The target was the 50S ribosomal protein L30e from Candidatus Woesearchaeota.

Target sequence: MAKKKTIPFLQELKKLLETKKLVLGSERTIKLLKKNMLKKVILTINCDLKTLARIEKYAELSKVELQKTNYTNERLGTLCKKPFSISVIGVLE

Starting antibody Fv, with each chain numbered sequentially: VH: EVQLQQSGAELVKPGASVKLSCKASGYTYPFSYIHWVKQRPGQGLEWIGLINPNNGNTYYNEKFKTRATLTVDKSSSTAYMQLSSLTSEDSAVYYCARRIAGGVFKRMQVWGTGTTVTVSS VL: QIVLTQSPALMAASPGEKVTITCSVSSSVLQRSLHWYQQKSETSPKPWIYGASLLASGVPIRFSGSGSGTSYSLTISSLEAEDAATYYCQQSNSYPYTFGGGTKLEIK

All structures and outcomes described here were predicted by computation, and none was measured experimentally.

The first candidate carried VH Arg107→His, replacing a CDR-H3 arginine that formed a salt bridge with Glu56 on a helix of the target. The substitution was predicted to diminish binding, and the starting design remained the parent sequence. His107 made no lasting contact with the target, probably because histidine is shorter than arginine and mostly uncharged at neutral pH.

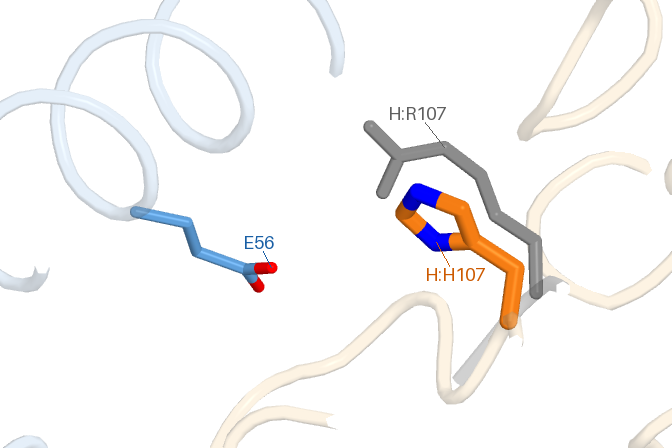
VH Arg107→His beside target Glu56, with the old side chain in gray, the new one in orange and the target in blue. Here and below, any dashes link polar atoms that lie close in one sampled model; the text follows the consensus of the predictions, so the two can differ.

VH Lys106→Glu reversed the charge of the neighbouring CDR-H3 residue, which lay close to the similarly charged Lys68 on a target strand. By the model, this candidate was more likely to bind, and it became the parent sequence. Glu106 formed a salt bridge with Lys68, so the gain plausibly came from exchanging a repulsion for an attraction.

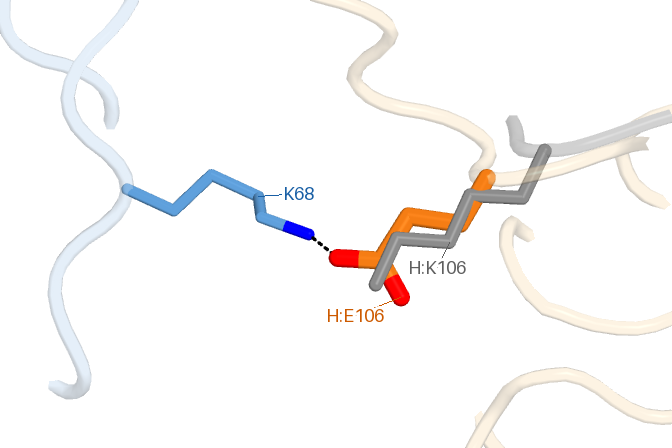
VH Lys106→Glu with target Lys68.

Next, VH Gly102→Asn added a side chain where CDR-H3 had only grazed target Leu66. The substitution was predicted to stabilize the complex and was carried forward. Asn102 hydrogen-bonded to the backbone of target Val64 and rested against Glu65 and Leu66. Its small amide, which can both donate and accept hydrogen bonds, appeared to suit the accessible backbone where a target loop ran into a strand.

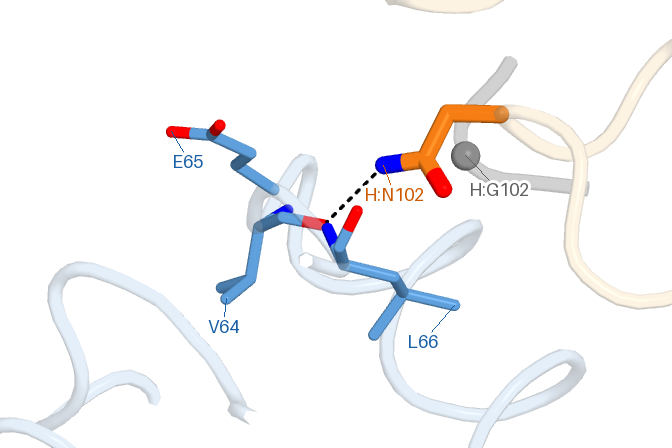
VH Gly102→Asn with target Val64, Glu65 and Leu66.

In VH Ile100→Arg, a CDR-H3 isoleucine lying against target Glu60 gave way to a long, positive side chain. Predicted binding was essentially unchanged, and the parent sequence was kept. Arg100 lay along target Glu56 and Glu60 and formed salt bridges with them, while VH Val104 lost its contact with target Leu66. That loss, or the cost of stripping water from charged groups, may have offset the new pairing.

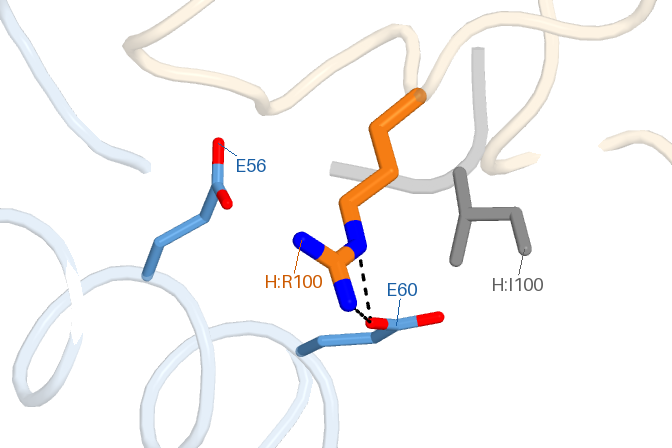
VH Ile100→Arg with target Glu56 and Glu60.

VL Ser53→Leu enlarged a CDR-L2 residue that made only glancing contact with target Leu49. The model found this candidate about as likely to bind as the parent sequence, and it was not adopted. Leu53 settled against Leu49, a reasonable hydrophobic match, but VH Val104 again lost touch with target Leu66. The two changes may have cancelled out.

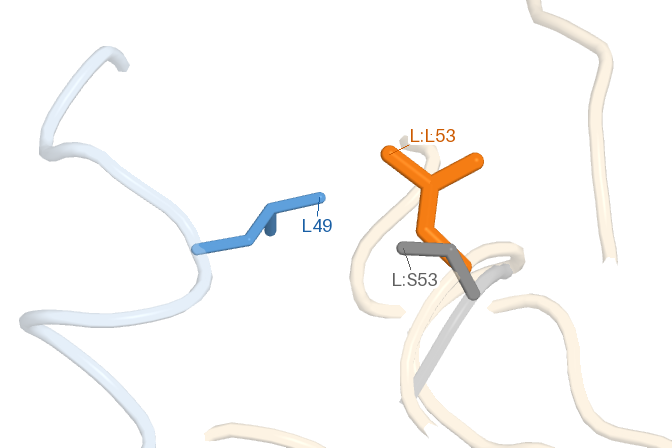
VL Ser53→Leu with target Leu49.

VH Tyr33→Ile altered a CDR-H1 residue that had no persistent contact with the target. It was predicted neither to stabilize nor to destabilize the complex appreciably, so Tyr33 stayed. The isoleucine did not engage the target either, consistent with a position that contributed little directly. The contact between VH Val104 and target Leu66 disappeared here too, which suggested that losing it cost little and weakened it as an explanation for the two preceding results.

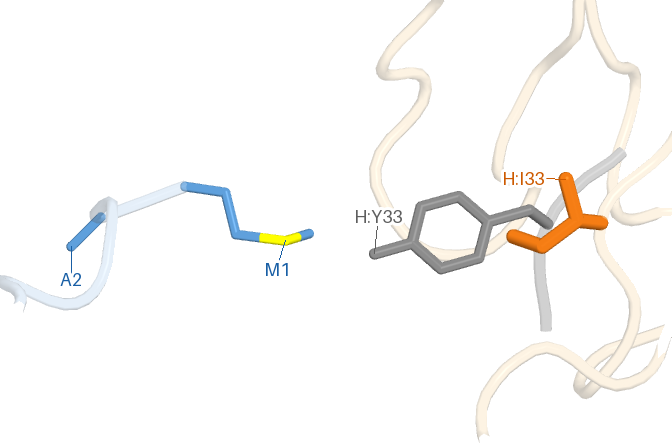
VH Tyr33→Ile with target Met1 and Ala2.

The next candidate combined VH Phe31→Gly + VH Ile100→Arg + VH Ala101→Ile. In the parent sequence, Phe31 of CDR-H1 brushed target Lys63, Ile100 leaned on target Glu60, and Ala101 had no regular partner on the target. Together the substitutions were predicted to boost binding, and all three entered the parent sequence.

Arg100 formed salt bridges with target Glu56 and Glu60 and stayed in close contact with the latter, whereas neither Gly31 nor Ile101 engaged the target. Elsewhere, VH Val104 parted from target Leu66, and VL Arg32 from target Leu52. Arginine complemented the acidic helix, but it had brought no gain alone. The improvement therefore seemed to require one or both of the accompanying substitutions, perhaps through an effect on loop shape that the contacts did not reveal.

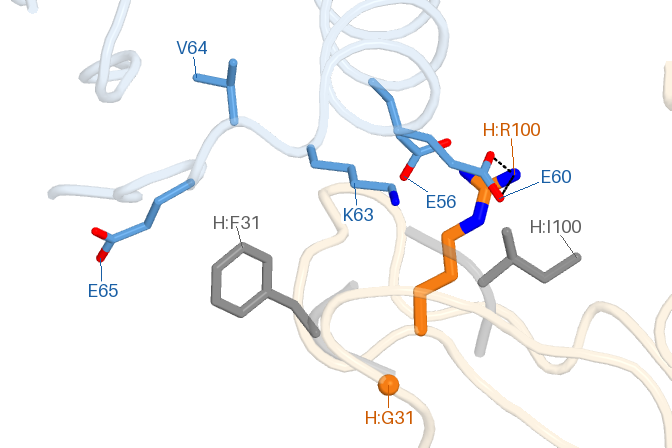
VH Phe31→Gly + VH Ile100→Arg with target Glu56, Glu60, Lys63, Val64 and Glu65.

VH Phe105→Leu + VH Glu106→Gly + VL Leu30→Gly changed both chains at once. Phe105 had lain against Leu52, Ala53 and Glu56 of the target helix, with a backbone hydrogen bond to Glu56. Glu106 had paired with target Lys68, and Leu30 of CDR-L1 had touched target Ile45. The combination was predicted to destabilize the complex severely and was discarded. The model could not place this antibody reliably, so no new contacts could be assigned. Shrinking hydrophobic side chains while removing a salt bridge probably took away too much support, although the share of each substitution was unknown.

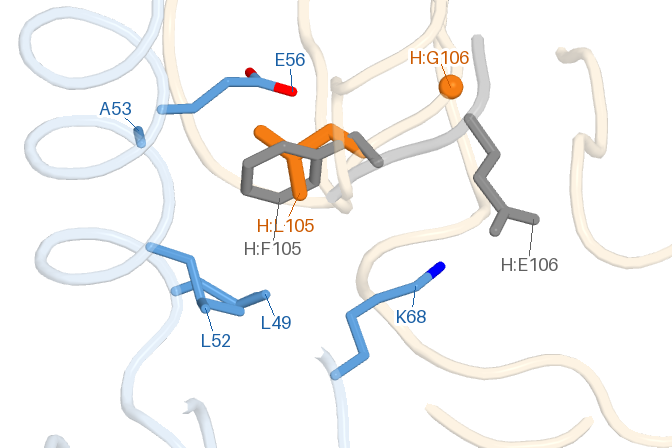
VH Phe105→Leu + VH Glu106→Gly with target Leu49, Leu52, Ala53, Glu56 and Lys68.

In CDR-H2, VH Tyr59→Gln replaced a tyrosine that made no sustained contact with the target. The modelled likelihood of binding stayed about level, and the parent sequence was retained. Gln59 also remained clear of the target, which presumably explained why an amide served as well as an aromatic ring.

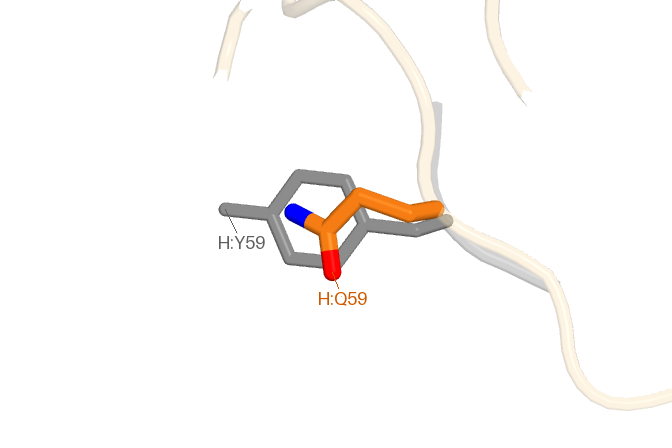
VH Tyr59→Gln, with no target residue near enough to be drawn.

Another candidate carried VH Tyr29→Asp + VH Glu106→Gln + VL Gln31→Thr. Tyr29 of CDR-H1 had no consistent target contact, Glu106 held the salt bridge to target Lys68, and Gln31 of CDR-L1 rested on target Leu49. By the model, this candidate was far less likely to bind, and it was set aside. Gln106 and Thr31 kept only marginal contact with Lys68 and Leu49, respectively, and Asp29 just reached target Lys63. Glutamine resembles glutamate in size but lacks its charge, and threonine has less reach than glutamine, so both weakened interactions may have contributed.

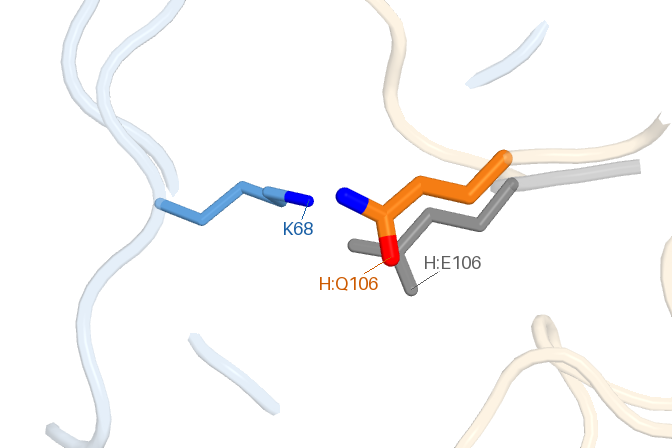
VH Glu106→Gln with target Lys68.

VH Asn102→Val exchanged an amide for a branched hydrocarbon. In the parent sequence at this stage, Asn102 hydrogen-bonded to the backbone of target Val64 and Leu66 and nestled against Glu65 and Leu66. The substitution was predicted to diminish binding, so asparagine was kept. Val102 made nonpolar contact with target Ala59 and Leu66, and VH Arg98 gained a salt bridge to target Glu60. A valine side chain cannot form hydrogen bonds, and the new interactions apparently did not make up for those lost.

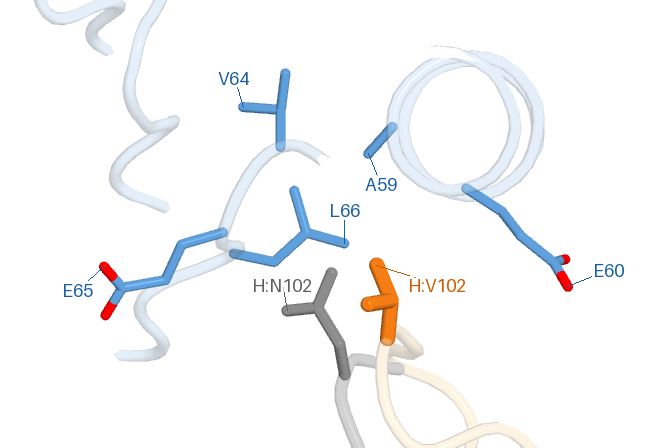
VH Asn102→Val with target Ala59, Glu60, Val64, Glu65 and Leu66.

VH Phe105→His + VH Glu106→Tyr + VL Leu30→Tyr placed polar aromatic residues at positions that had contacted, respectively, the target helix (Leu52, Ala53 and Glu56), target Lys68 and target Ile45. These substitutions were predicted to diminish binding greatly, and the parent sequence stood. No dependable arrangement of the complex emerged. A more polar ring at VH 105, the loss of charge at VH 106 and extra bulk at VL 30 were all plausible causes, but they could not be separated.

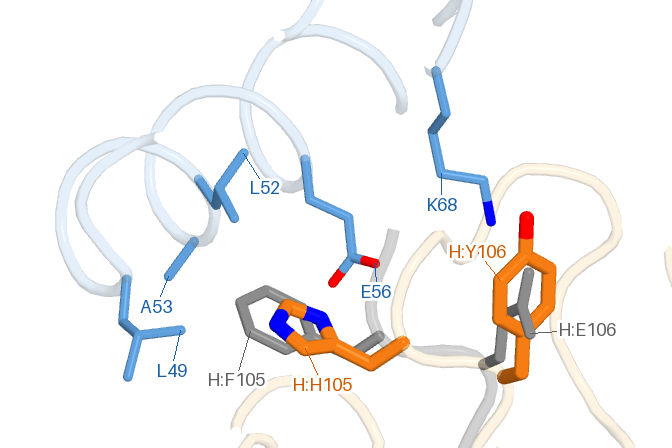
VH Phe105→His + VH Glu106→Tyr, superimposed on the parent complex, with target Leu49, Leu52, Ala53, Glu56 and Lys68.

VL Gly51→Leu replaced a CDR-L2 glycine that just skimmed target Leu49. The model judged this candidate much less likely to bind, and glycine was retained. The antibody could not be positioned with confidence, so contacts offered no explanation. Leucine may have been too bulky for the space, or the loop may have needed a backbone conformation that glycine adopts more readily.

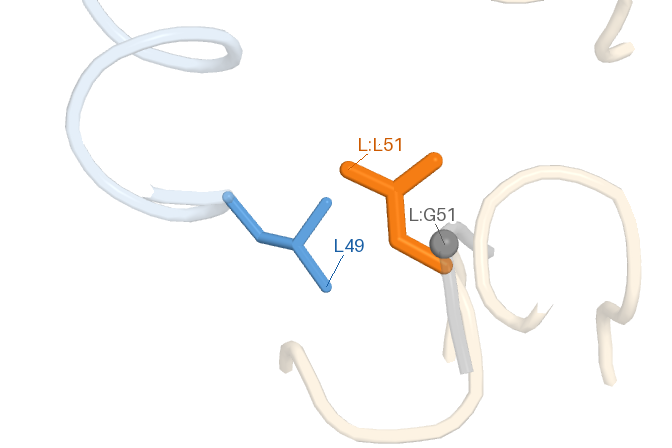
VL Gly51→Leu with target Leu49.

VH Tyr29→Phe + VH Asn57→Asp + VH Asn102→Lys changed the asparagine that hydrogen-bonded to target Val64 and Leu66, along with residues in CDR-H1 and CDR-H2 that had no stable target contact. The set was predicted to destabilize the complex and was not carried forward. Phe29 and Asp57 remained unengaged, while Lys102 hydrogen-bonded to the backbone of target Ser62 instead. VH Val104 gained contact with target Glu56 and a backbone hydrogen bond to target Lys68, and VL Arg32 met target Leu52 again. Lysine may have been too long to reproduce the geometry of asparagine, though indirect effects of the other substitutions could not be excluded.

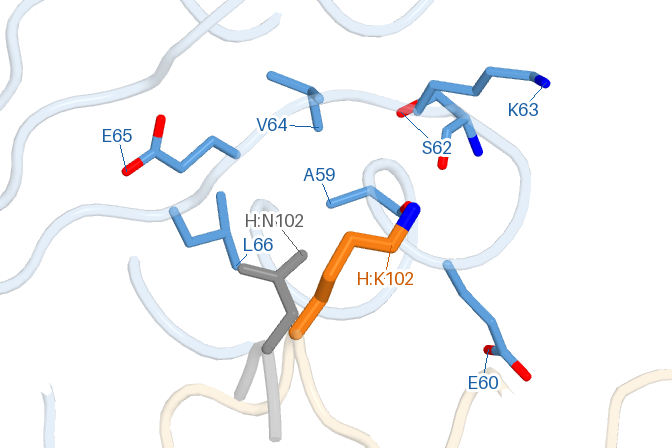
VH Asn102→Lys with target Ala59, Glu60 and the stretch from Ser62 to Leu66.

In VH Asn102→Tyr + VL Gln31→Met + VL Leu54→Ala, the same asparagine was replaced together with two VL residues that lay against target Leu49. The combination was predicted to diminish binding sharply and was dropped. The modelled complex was too uncertain for contacts to be read. Tyrosine may have crowded the target backbone, and alanine may have left Leu49 less covered, but no single substitution could be held responsible.

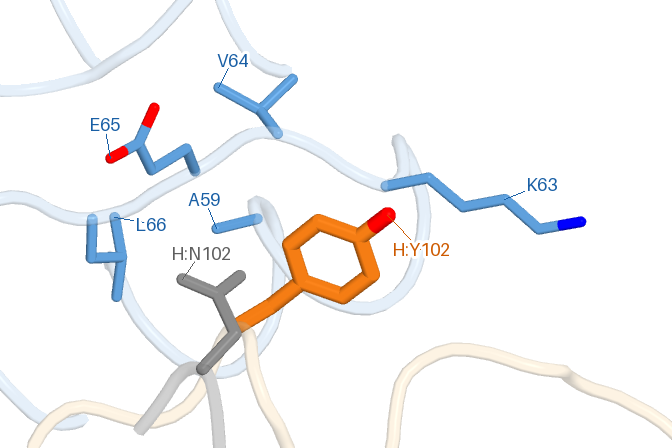
VH Asn102→Tyr with target Ala59 and the stretch from Lys63 to Leu66.

The best design overall carried VH Phe31→Gly + VH Ile100→Arg + VH Ala101→Ile + VH Gly102→Asn + VH Lys106→Glu, with VL unchanged. By the model, it was far more likely to bind than the starting antibody, and its interface was predicted with confidence.

Final sequence: VH: EVQLQQSGAELVKPGASVKLSCKASGYTYPGSYIHWVKQRPGQGLEWIGLINPNNGNTYYNEKFKTRATLTVDKSSSTAYMQLSSLTSEDSAVYYCARRRINGVFERMQVWGTGTTVTVSS VL: QIVLTQSPALMAASPGEKVTITCSVSSSVLQRSLHWYQQKSETSPKPWIYGASLLASGVPIRFSGSGSGTSYSLTISSLEAEDAATYYCQQSNSYPYTFGGGTKLEIK

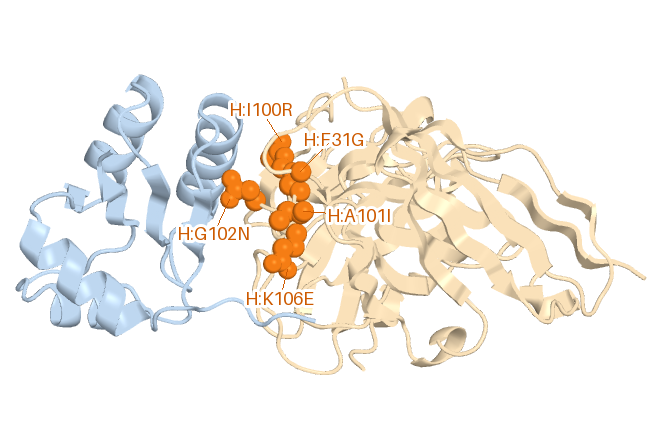
The final complex, with the target in pale blue, the antibody in pale orange and the side chains that differ from the start as orange spheres.

The predictions favored an interface led by CDR-H3, with charges complementary to the target: glutamate at VH 106 opposite Lys68, arginine at VH 107 opposite Glu56, and arginine at VH 100 opposite Glu56 and Glu60, though the last featured in a gain only alongside VH Gly31 and Ile101. They also favored a small amide at VH 102 for the backbone of target Val64 and Leu66. Hydrophobic VH Val104 and Phe105 covered the target helix around Leu52, while VL Leu30 met target Ile45, and VL Gln31 and Leu54 met target Leu49. The model disfavored histidine at VH 107, bulk at VL 51, and every candidate that replaced VH Asn102 or Glu106.